Substitutions in a minibinder against a probable inosine/xanthosine triphosphatase

The target is a probable bacterial inosine/xanthosine triphosphatase: MSEDSVRVAVGSANPNKLDAVKRAFQSFNGFNNLSFVSVASPSGVSDQPVGYEETLSGADNRAQGAYGGSGYGVGLESGLVPVAGTETGYMNLTACVIYDGQRFHRGVGPAFELPGEVCRMVVDGGCELDEAVHRAGLSDSRRIGYAEGIIGLLSNGAVTRADYMVPAVTMALVALAASAKGEAHA

The starting minibinder is: MELTAEDRAAIDAFLAAHGYDDWAFLLDFIENGSGVSEGFADALMDLSRELGYDDYEEFLELIRRYVRRQ

The predicted pose of the binder on its target:
Amino acid sequence: MSEDSVRVAVGSANPNKLDAVKRAFQSFNGFNNLSFVSVASPSGVSDQPVGYEETLSGADNRAQGAYGGSGYGVGLESGLVPVAGTETGYMNLTACVIYDGQRFHRGVGPAFELPGEVCRMVVDGGCELDEAVHRAGLSDSRRIGYAEGIIGLLSNGAVTRADYMVPAVTMALVALAASAKGEAHA
Amino acid sequence: MELTAEDRAAIDAFLAAHGYDDWAFLLDFIENGSGVSEGFADALMDLSRELGYDDYEEFLELIRRYVRRQ
Repeated sequence: MSEDSVRVAVGSANPNKLDAVKRAFQSFNGFNNLSFVSVASPSGVSDQPVGYEETLSGADNRAQGAYGGSGYGVGLESGLVPVAGTETGYMNLTACVIYDGQRFHRGVGPAFELPGEVCRMVVDGGCELDEAVHRAGLSDSRRIGYAEGIIGLLSNGAVTRADYMVPAVTMALVALAASAKGEAHA
Repeated sequence: MELTAEDRAAIDAFLAAHGYDDWAFLLDFIENGSGVSEGFADALMDLSRELGYDDYEEFLELIRRYVRRQ
């Protein structure tokens, strides 16, 4: 019964990451009988990754560490990546990695630029994003910013945390699906 | 069904050890996943096991209910 389900282990104790993975996998065709679980899986990188390499390495590590010998291990890691032509030089995005025991399938979600002071606090000061937003005075209430997350605060409610994270998982699923189609030709 | 007094004391100590003096940060983490580090999230999962909860999501829900009632 439970051994017939396909295990999807999310390498984070963050409930929003588990929810994003559930929503993406359940919406994507080709999966039957999934079960989802959170697994503590350290990123092995900074708590605020800077650059694609560090961000993807964190997601890789979480996915691999969560993998339990069957099904999938999934890692999500947000980071600031260099983007030429932006005001700050960086954009924030989420990387997703799906590990199937052999291959890593990777996707990145939508990116947005942070206010300059916030970006400098994160990049130069090692400050976490939520704290930097609070210190910069962009969050008036200690509780309002928490309810919507930083993307919700910056977008005045137009973009939810799920709107931001689910696409990263979906793009990794596209990579997984493309790999499976290549194998079917063999 | 509900957090015990011992559970609540352990959670108070956990928050203090991580530099928080208000359950509000914990509630925001549970509901929104923000305001705290991934290391904090991992440590909270470890705390749930230490307190004898074998279902992490149930532990988080018990905390959420407790805070919302205050």

All structures and binding effects described here are computed predictions, not measurements.

The first design combines N32Y, D42N, M45L and D55S, and is predicted to boost binding. Y32 keeps the backbone hydrogen bonds to target N16 and R161, and its larger side chain adds packing against target Y146. N42, whose amide can donate a hydrogen bond, gains one to the backbone of target A13. L45 trades target A40 for V39, S55 makes no lasting contact, and binder L60 leaves target P15. No substitution can be credited alone, and all four enter the running best.

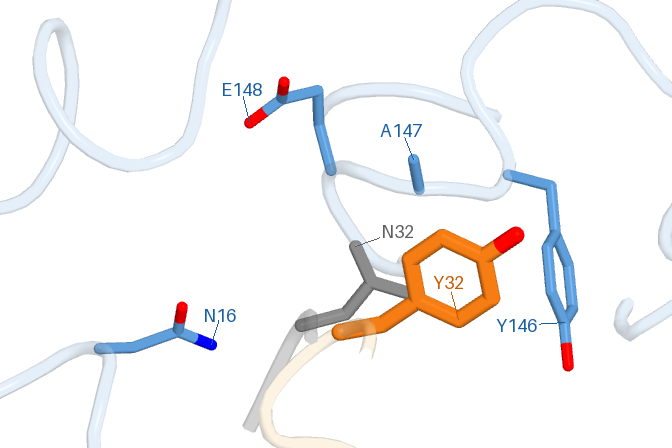
N32Y beside target N16, Y146, A147 and E148, with the old side chain gray, the new one orange and target residues blue. The close-ups each come from a single predicted structure, whose polar contacts are dashed; some don't hold up in repeat predictions, and the text doesn't count them.

With D28F and E38H, computed binding goes down sharply, and the binder cannot be placed reliably. D28 only grazes target Y146, whereas E38, in helix 3, hydrogen-bonds to target S12 and forms salt bridges with target K17 and R62. Losing those charge pairs is the likelier cause.

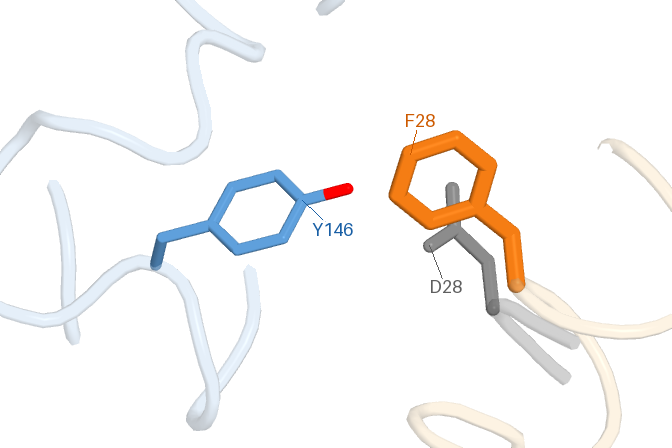
D28F near target Y146, overlaid on the earlier pose.

E38D, N42I and D46L are expected to hurt binding, and leave the binding mode uncertain. Aspartate keeps the charge but may be too short to span target K17 and R62, while isoleucine cannot reproduce the side-chain hydrogen bond of binder N42. The running best stands.

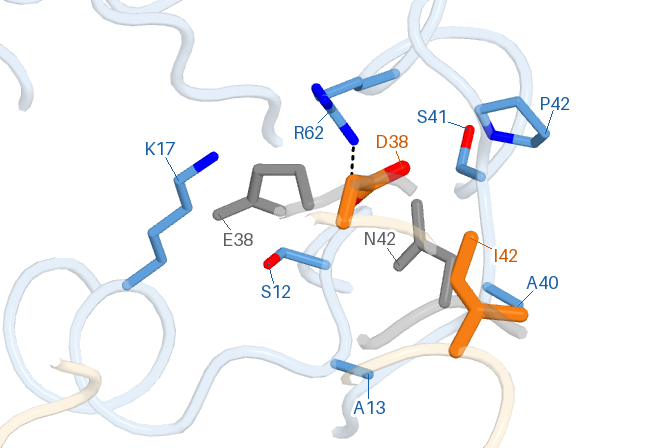
E38D and N42I with target S12, A13, K17, A40 and R62.

A16K in helix 1 and I63V in helix 4 make the modelled interaction stronger, and both are kept. Neither position steadily touches the target before or after, so contacts do not explain the gain.

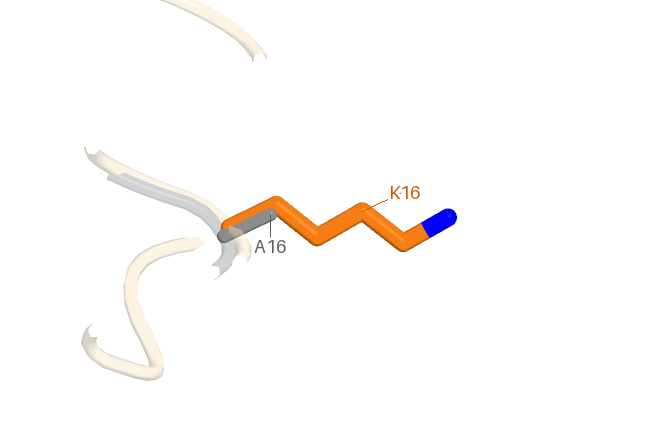
A16K, with the old binder overlaid on the new pose and no target residue nearby.

Together, D28A, N42E and L60Y are predicted to diminish binding greatly. In the running best, D28 now hydrogen-bonds to target Y146, N42 only packs against target A40, and L60 brushes target P15. Alanine cannot make that bond, and the larger replacements may crowd the interface, but no dependable structure emerges to check this.

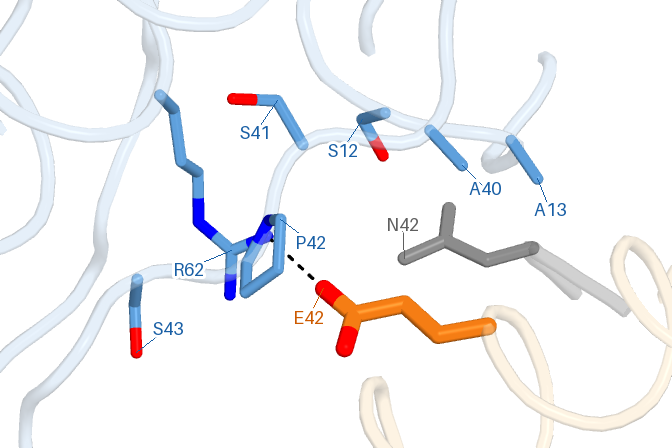
N42E with target A13, A40, S41, P42 and R62.

The next design carries I30F, E38S, N42M and D46V, and computed binding falls steeply, with no settled placement. I30 and D46 make only marginal contacts beforehand, and N42 rests on target A40. Short, neutral serine cannot replace the salt bridges of binder E38, which plausibly contributes.

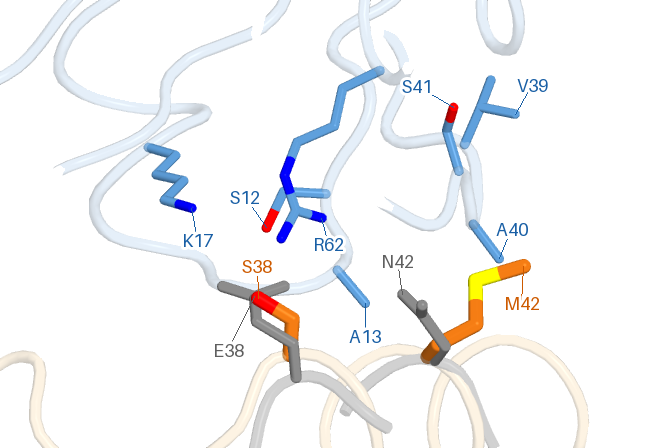
N42M and E38S overlaid on the earlier pose, with target S12, K17, A40 and R62.

After I30V, Y56F and E57D, the modelled interaction gets much weaker. In helix 4, F56 still touches target A13 but lacks the hydroxyl that bonds to its backbone. The shorter D57 scarcely reaches target L18 and K22, giving up packing and a salt bridge. V30 has no steady contact, binder F29 leaves target N14, and binder Y32 loses its bond to target R161. Small deletions of atoms thus seem to loosen much of the interface.

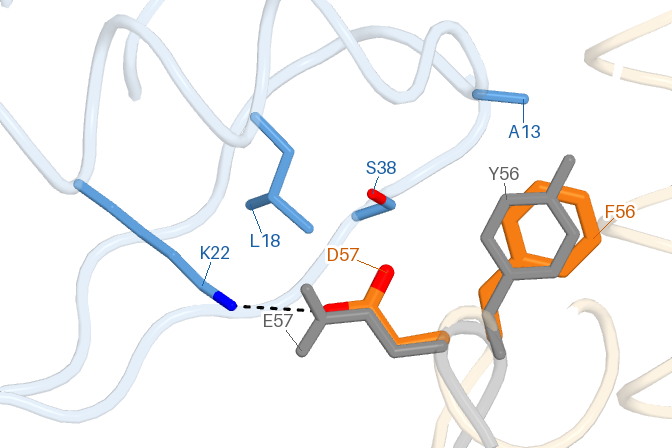
Y56F and E57D with target A13, L18, K22 and S38.

F25V, D46L and E50A are expected to help binding, and join the running best. Where D46 hardly meets target A40, L46 packs against it, a suitable pairing of nonpolar side chains. Positions 25 and 50 stay off the interface, and binder D28 loses its bond to target Y146. D46L also appeared alongside E38D and N42I, which suggests that those partners drove the earlier loss.

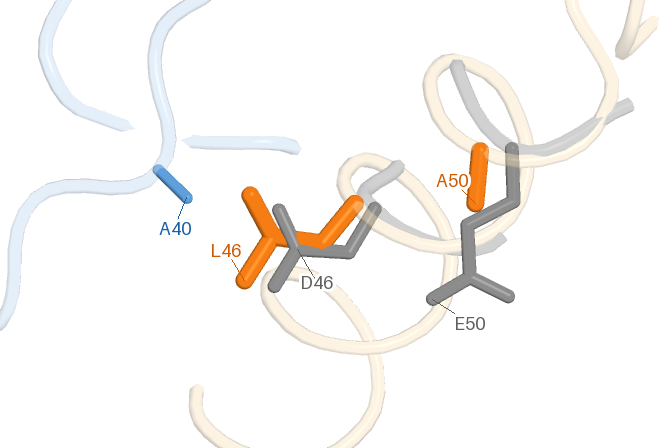
D46L and E50A with target A40.

Computed binding goes up with F40D, A43E and R49Q, all in helix 3 and all carried forward. None of the new residues holds a target contact; the faint touch of R49 on target S38 disappears, as does the packing of binder Y32 on target Y146. The binder becomes more negative, but its contacts offer no explanation.

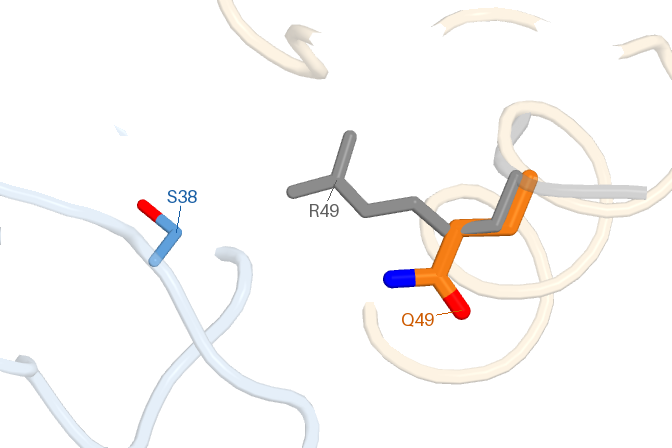
R49Q with target S38.

Introducing F29T, Y32L and N42Y is predicted to diminish binding severely, leaving no trustworthy arrangement of the complex. Helix 2 gives up two aromatic residues: F29, which lies against target N14 and P15, and Y32, which meets target A147. Smaller side chains may cover this surface poorly, and tyrosine may be too bulky beside target A40.

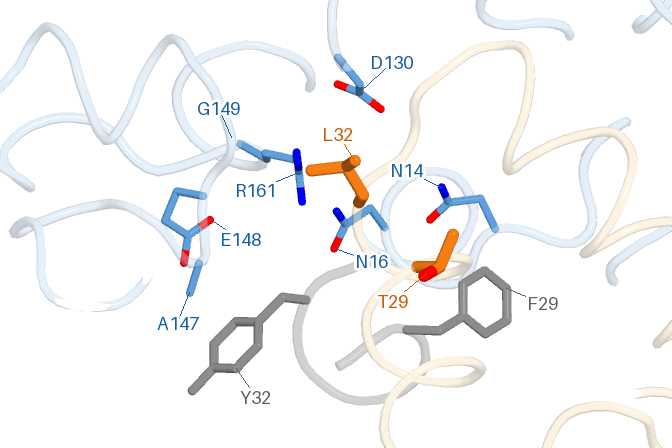
Y32L and F29T overlaid on the earlier pose, with target N14, N16, A147 and R161.

G33R, L45M and E57Q are expected to hurt considerably, and the binder's position is unresolved. The backbone of loop residue G33 bonds to target N14, perhaps in a conformation that arginine adopts poorly. Methionine occupied position 45 at the start, making it a weaker suspect, while E57Q removes a charge beside target L18 and S38.

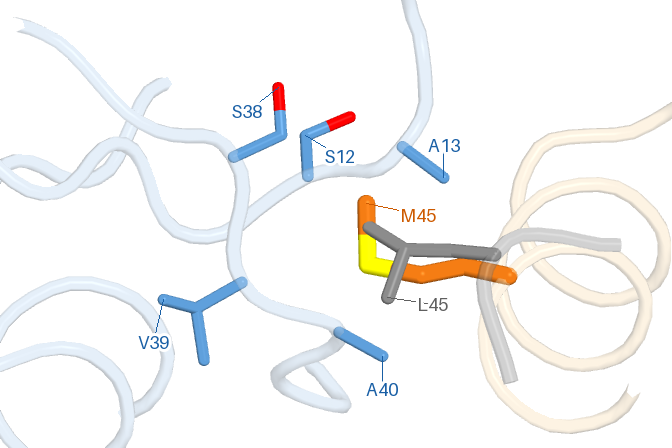
L45M with target A13, S38, V39 and A40.

With Y32F and E57W, the modelled interaction gets weaker. F32 gains packing on target E148 but loses the bond to target R161; since that bond comes from the backbone, a small shift is likelier than a direct role for the hydroxyl. W57 touches target P15, L18 and S38 but forfeits the hydrogen bond to S38. Extra packing apparently fails to compensate.

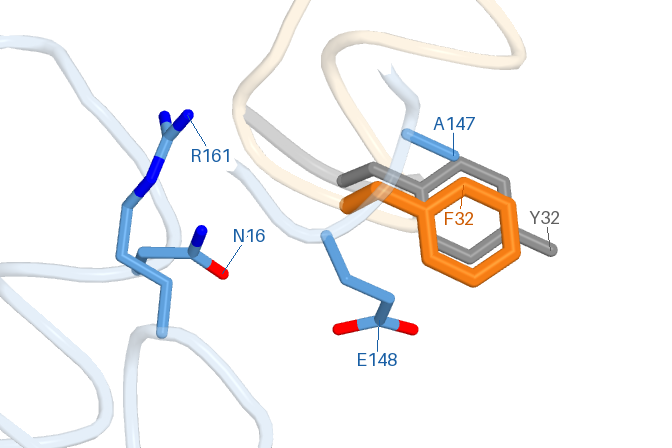
Y32F with target N16, A147, E148 and R161.

R65D and V67I leave computed binding essentially unchanged and are not kept. Both helix 4 positions lack steady target contacts before and after, consistent with their tolerating even a charge reversal at one of them.

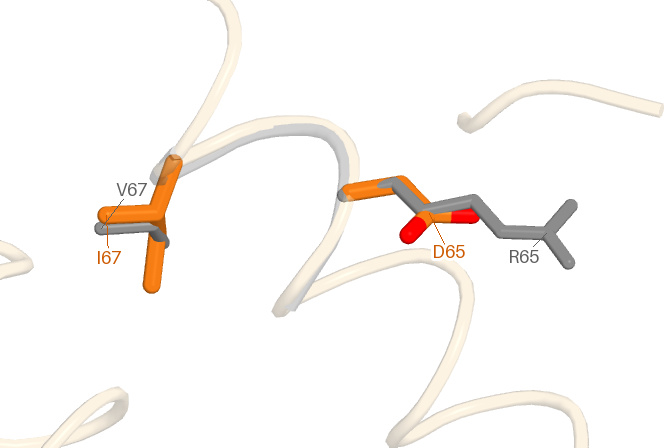
R65D and V67I, with no target residue nearby.

For Y56L, E57H and L60A, computed binding goes down a long way. L56 still meets target A13 but cannot hydrogen-bond to it, H57 loses target L18 and S38, and position 60 remains out of contact. Binder Y32 also loses target R161, and binder A41 leaves target A13. New contacts, including a salt bridge from binder D28 to target R143, appear insufficient to offset this.

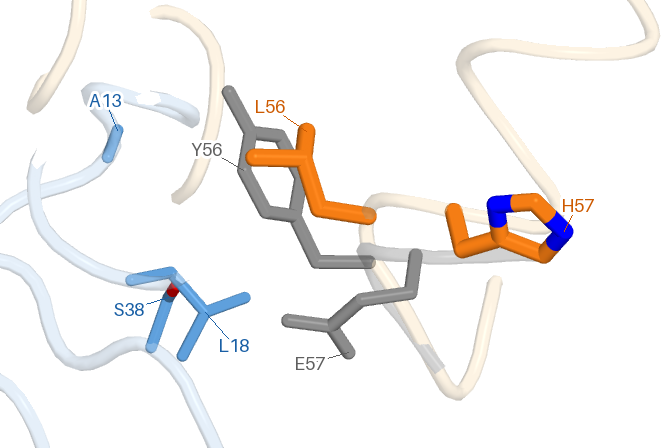
Y56L and E57H with target A13, L18 and S38.

A design bearing Y32M, G33Q and E38L is predicted to diminish binding heavily and yields no reliable geometry. It removes the ring beside target A147, the glycine at target N14 and the carboxylate facing target K17 and R62. Any could matter, and nonpolar leucine seems particularly ill suited to that basic pair.

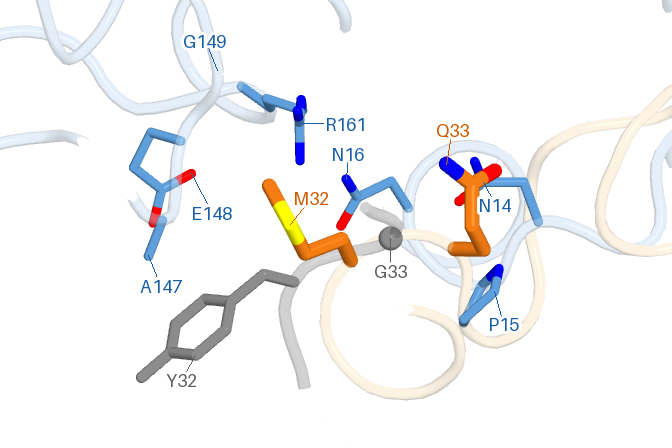
Y32M and G33Q overlaid on the earlier pose, with target N14, N16, A147 and R161.

Y32L, S34E and N42I make the modelled interaction far weaker. L32 retains only its backbone bond to target N16, and I42 stays on target A40 while binder L46 leaves it. E34 turns a glancing contact with target R161 into a salt bridge, and binder G33 and G35 gain bonds to target R161 and R143, respectively. The loop may gain these at the expense of the helices' fit.

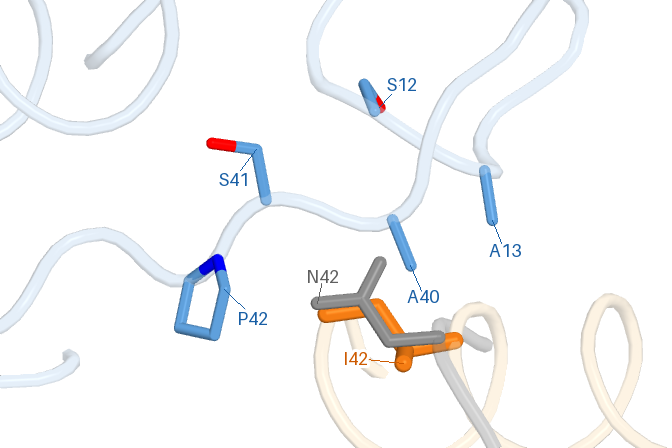
N42I with target S12, A13, A40, S41 and P42.

Pairing E38H with N42D is expected to hurt binding badly. H38 hydrogen-bonds to target R62 but loses both salt bridges and the bond to target S12. D42, the starting residue, still rests on target A40, so the missing glutamate is the more probable cause.

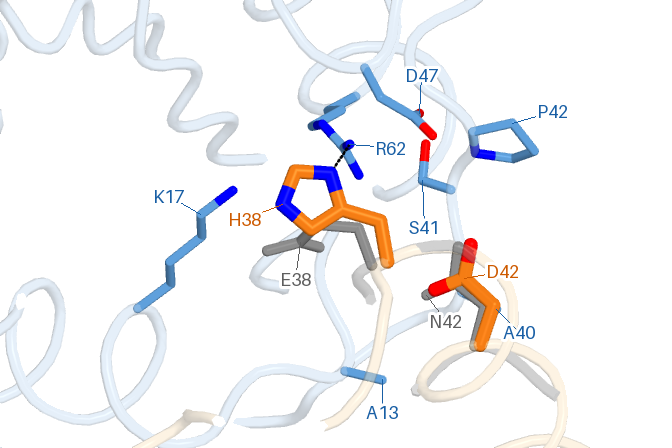
E38H and N42D with target A13, K17, A40 and R62.

The best design overall carries A16K, F25V, N32Y, F40D, D42N, A43E, M45L, D46L, R49Q, E50A, D55S and I63V, and is predicted to bind far better than the start, through a confidently modelled interface: MELTAEDRAAIDAFLKAHGYDDWAVLLDFIEYGSGVSEGDANELLLLSQALGYDSYEEFLELVRRYVRRQ

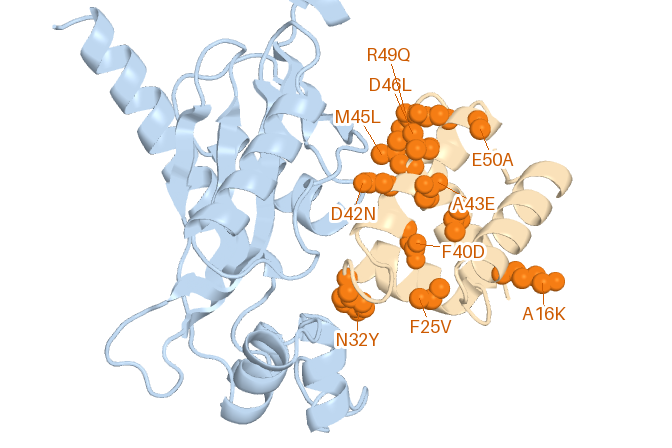
The final complex, with the target pale blue, the binder pale orange and side chains that differ from the start as orange spheres.

The predictions favor glutamate at binder position 38, charged and long enough to engage target S12, K17 and R62. Every design replacing it fares worse, although each also carries other substitutions. Along the same helix, they favor small A41 against target A13, N42 beside target A40, and leucines at 45 and 46 covering target A13 and S38 to A40.

On one flank, the preferred binder residues are aromatic F29 against target N14 and P15, Y32 packing on target A147 with its backbone bonded to target N16 and R161, and G33 bonded to target N14. On the other, they are Y56, whose hydroxyl reaches the backbone of target A13, and E57 beside target L18 and S38. The predictions discourage shortening or neutralizing these two glutamates, removing the aromatic rings, adding bulk at 33 or 42, and trading established hydrogen bonds for extra packing.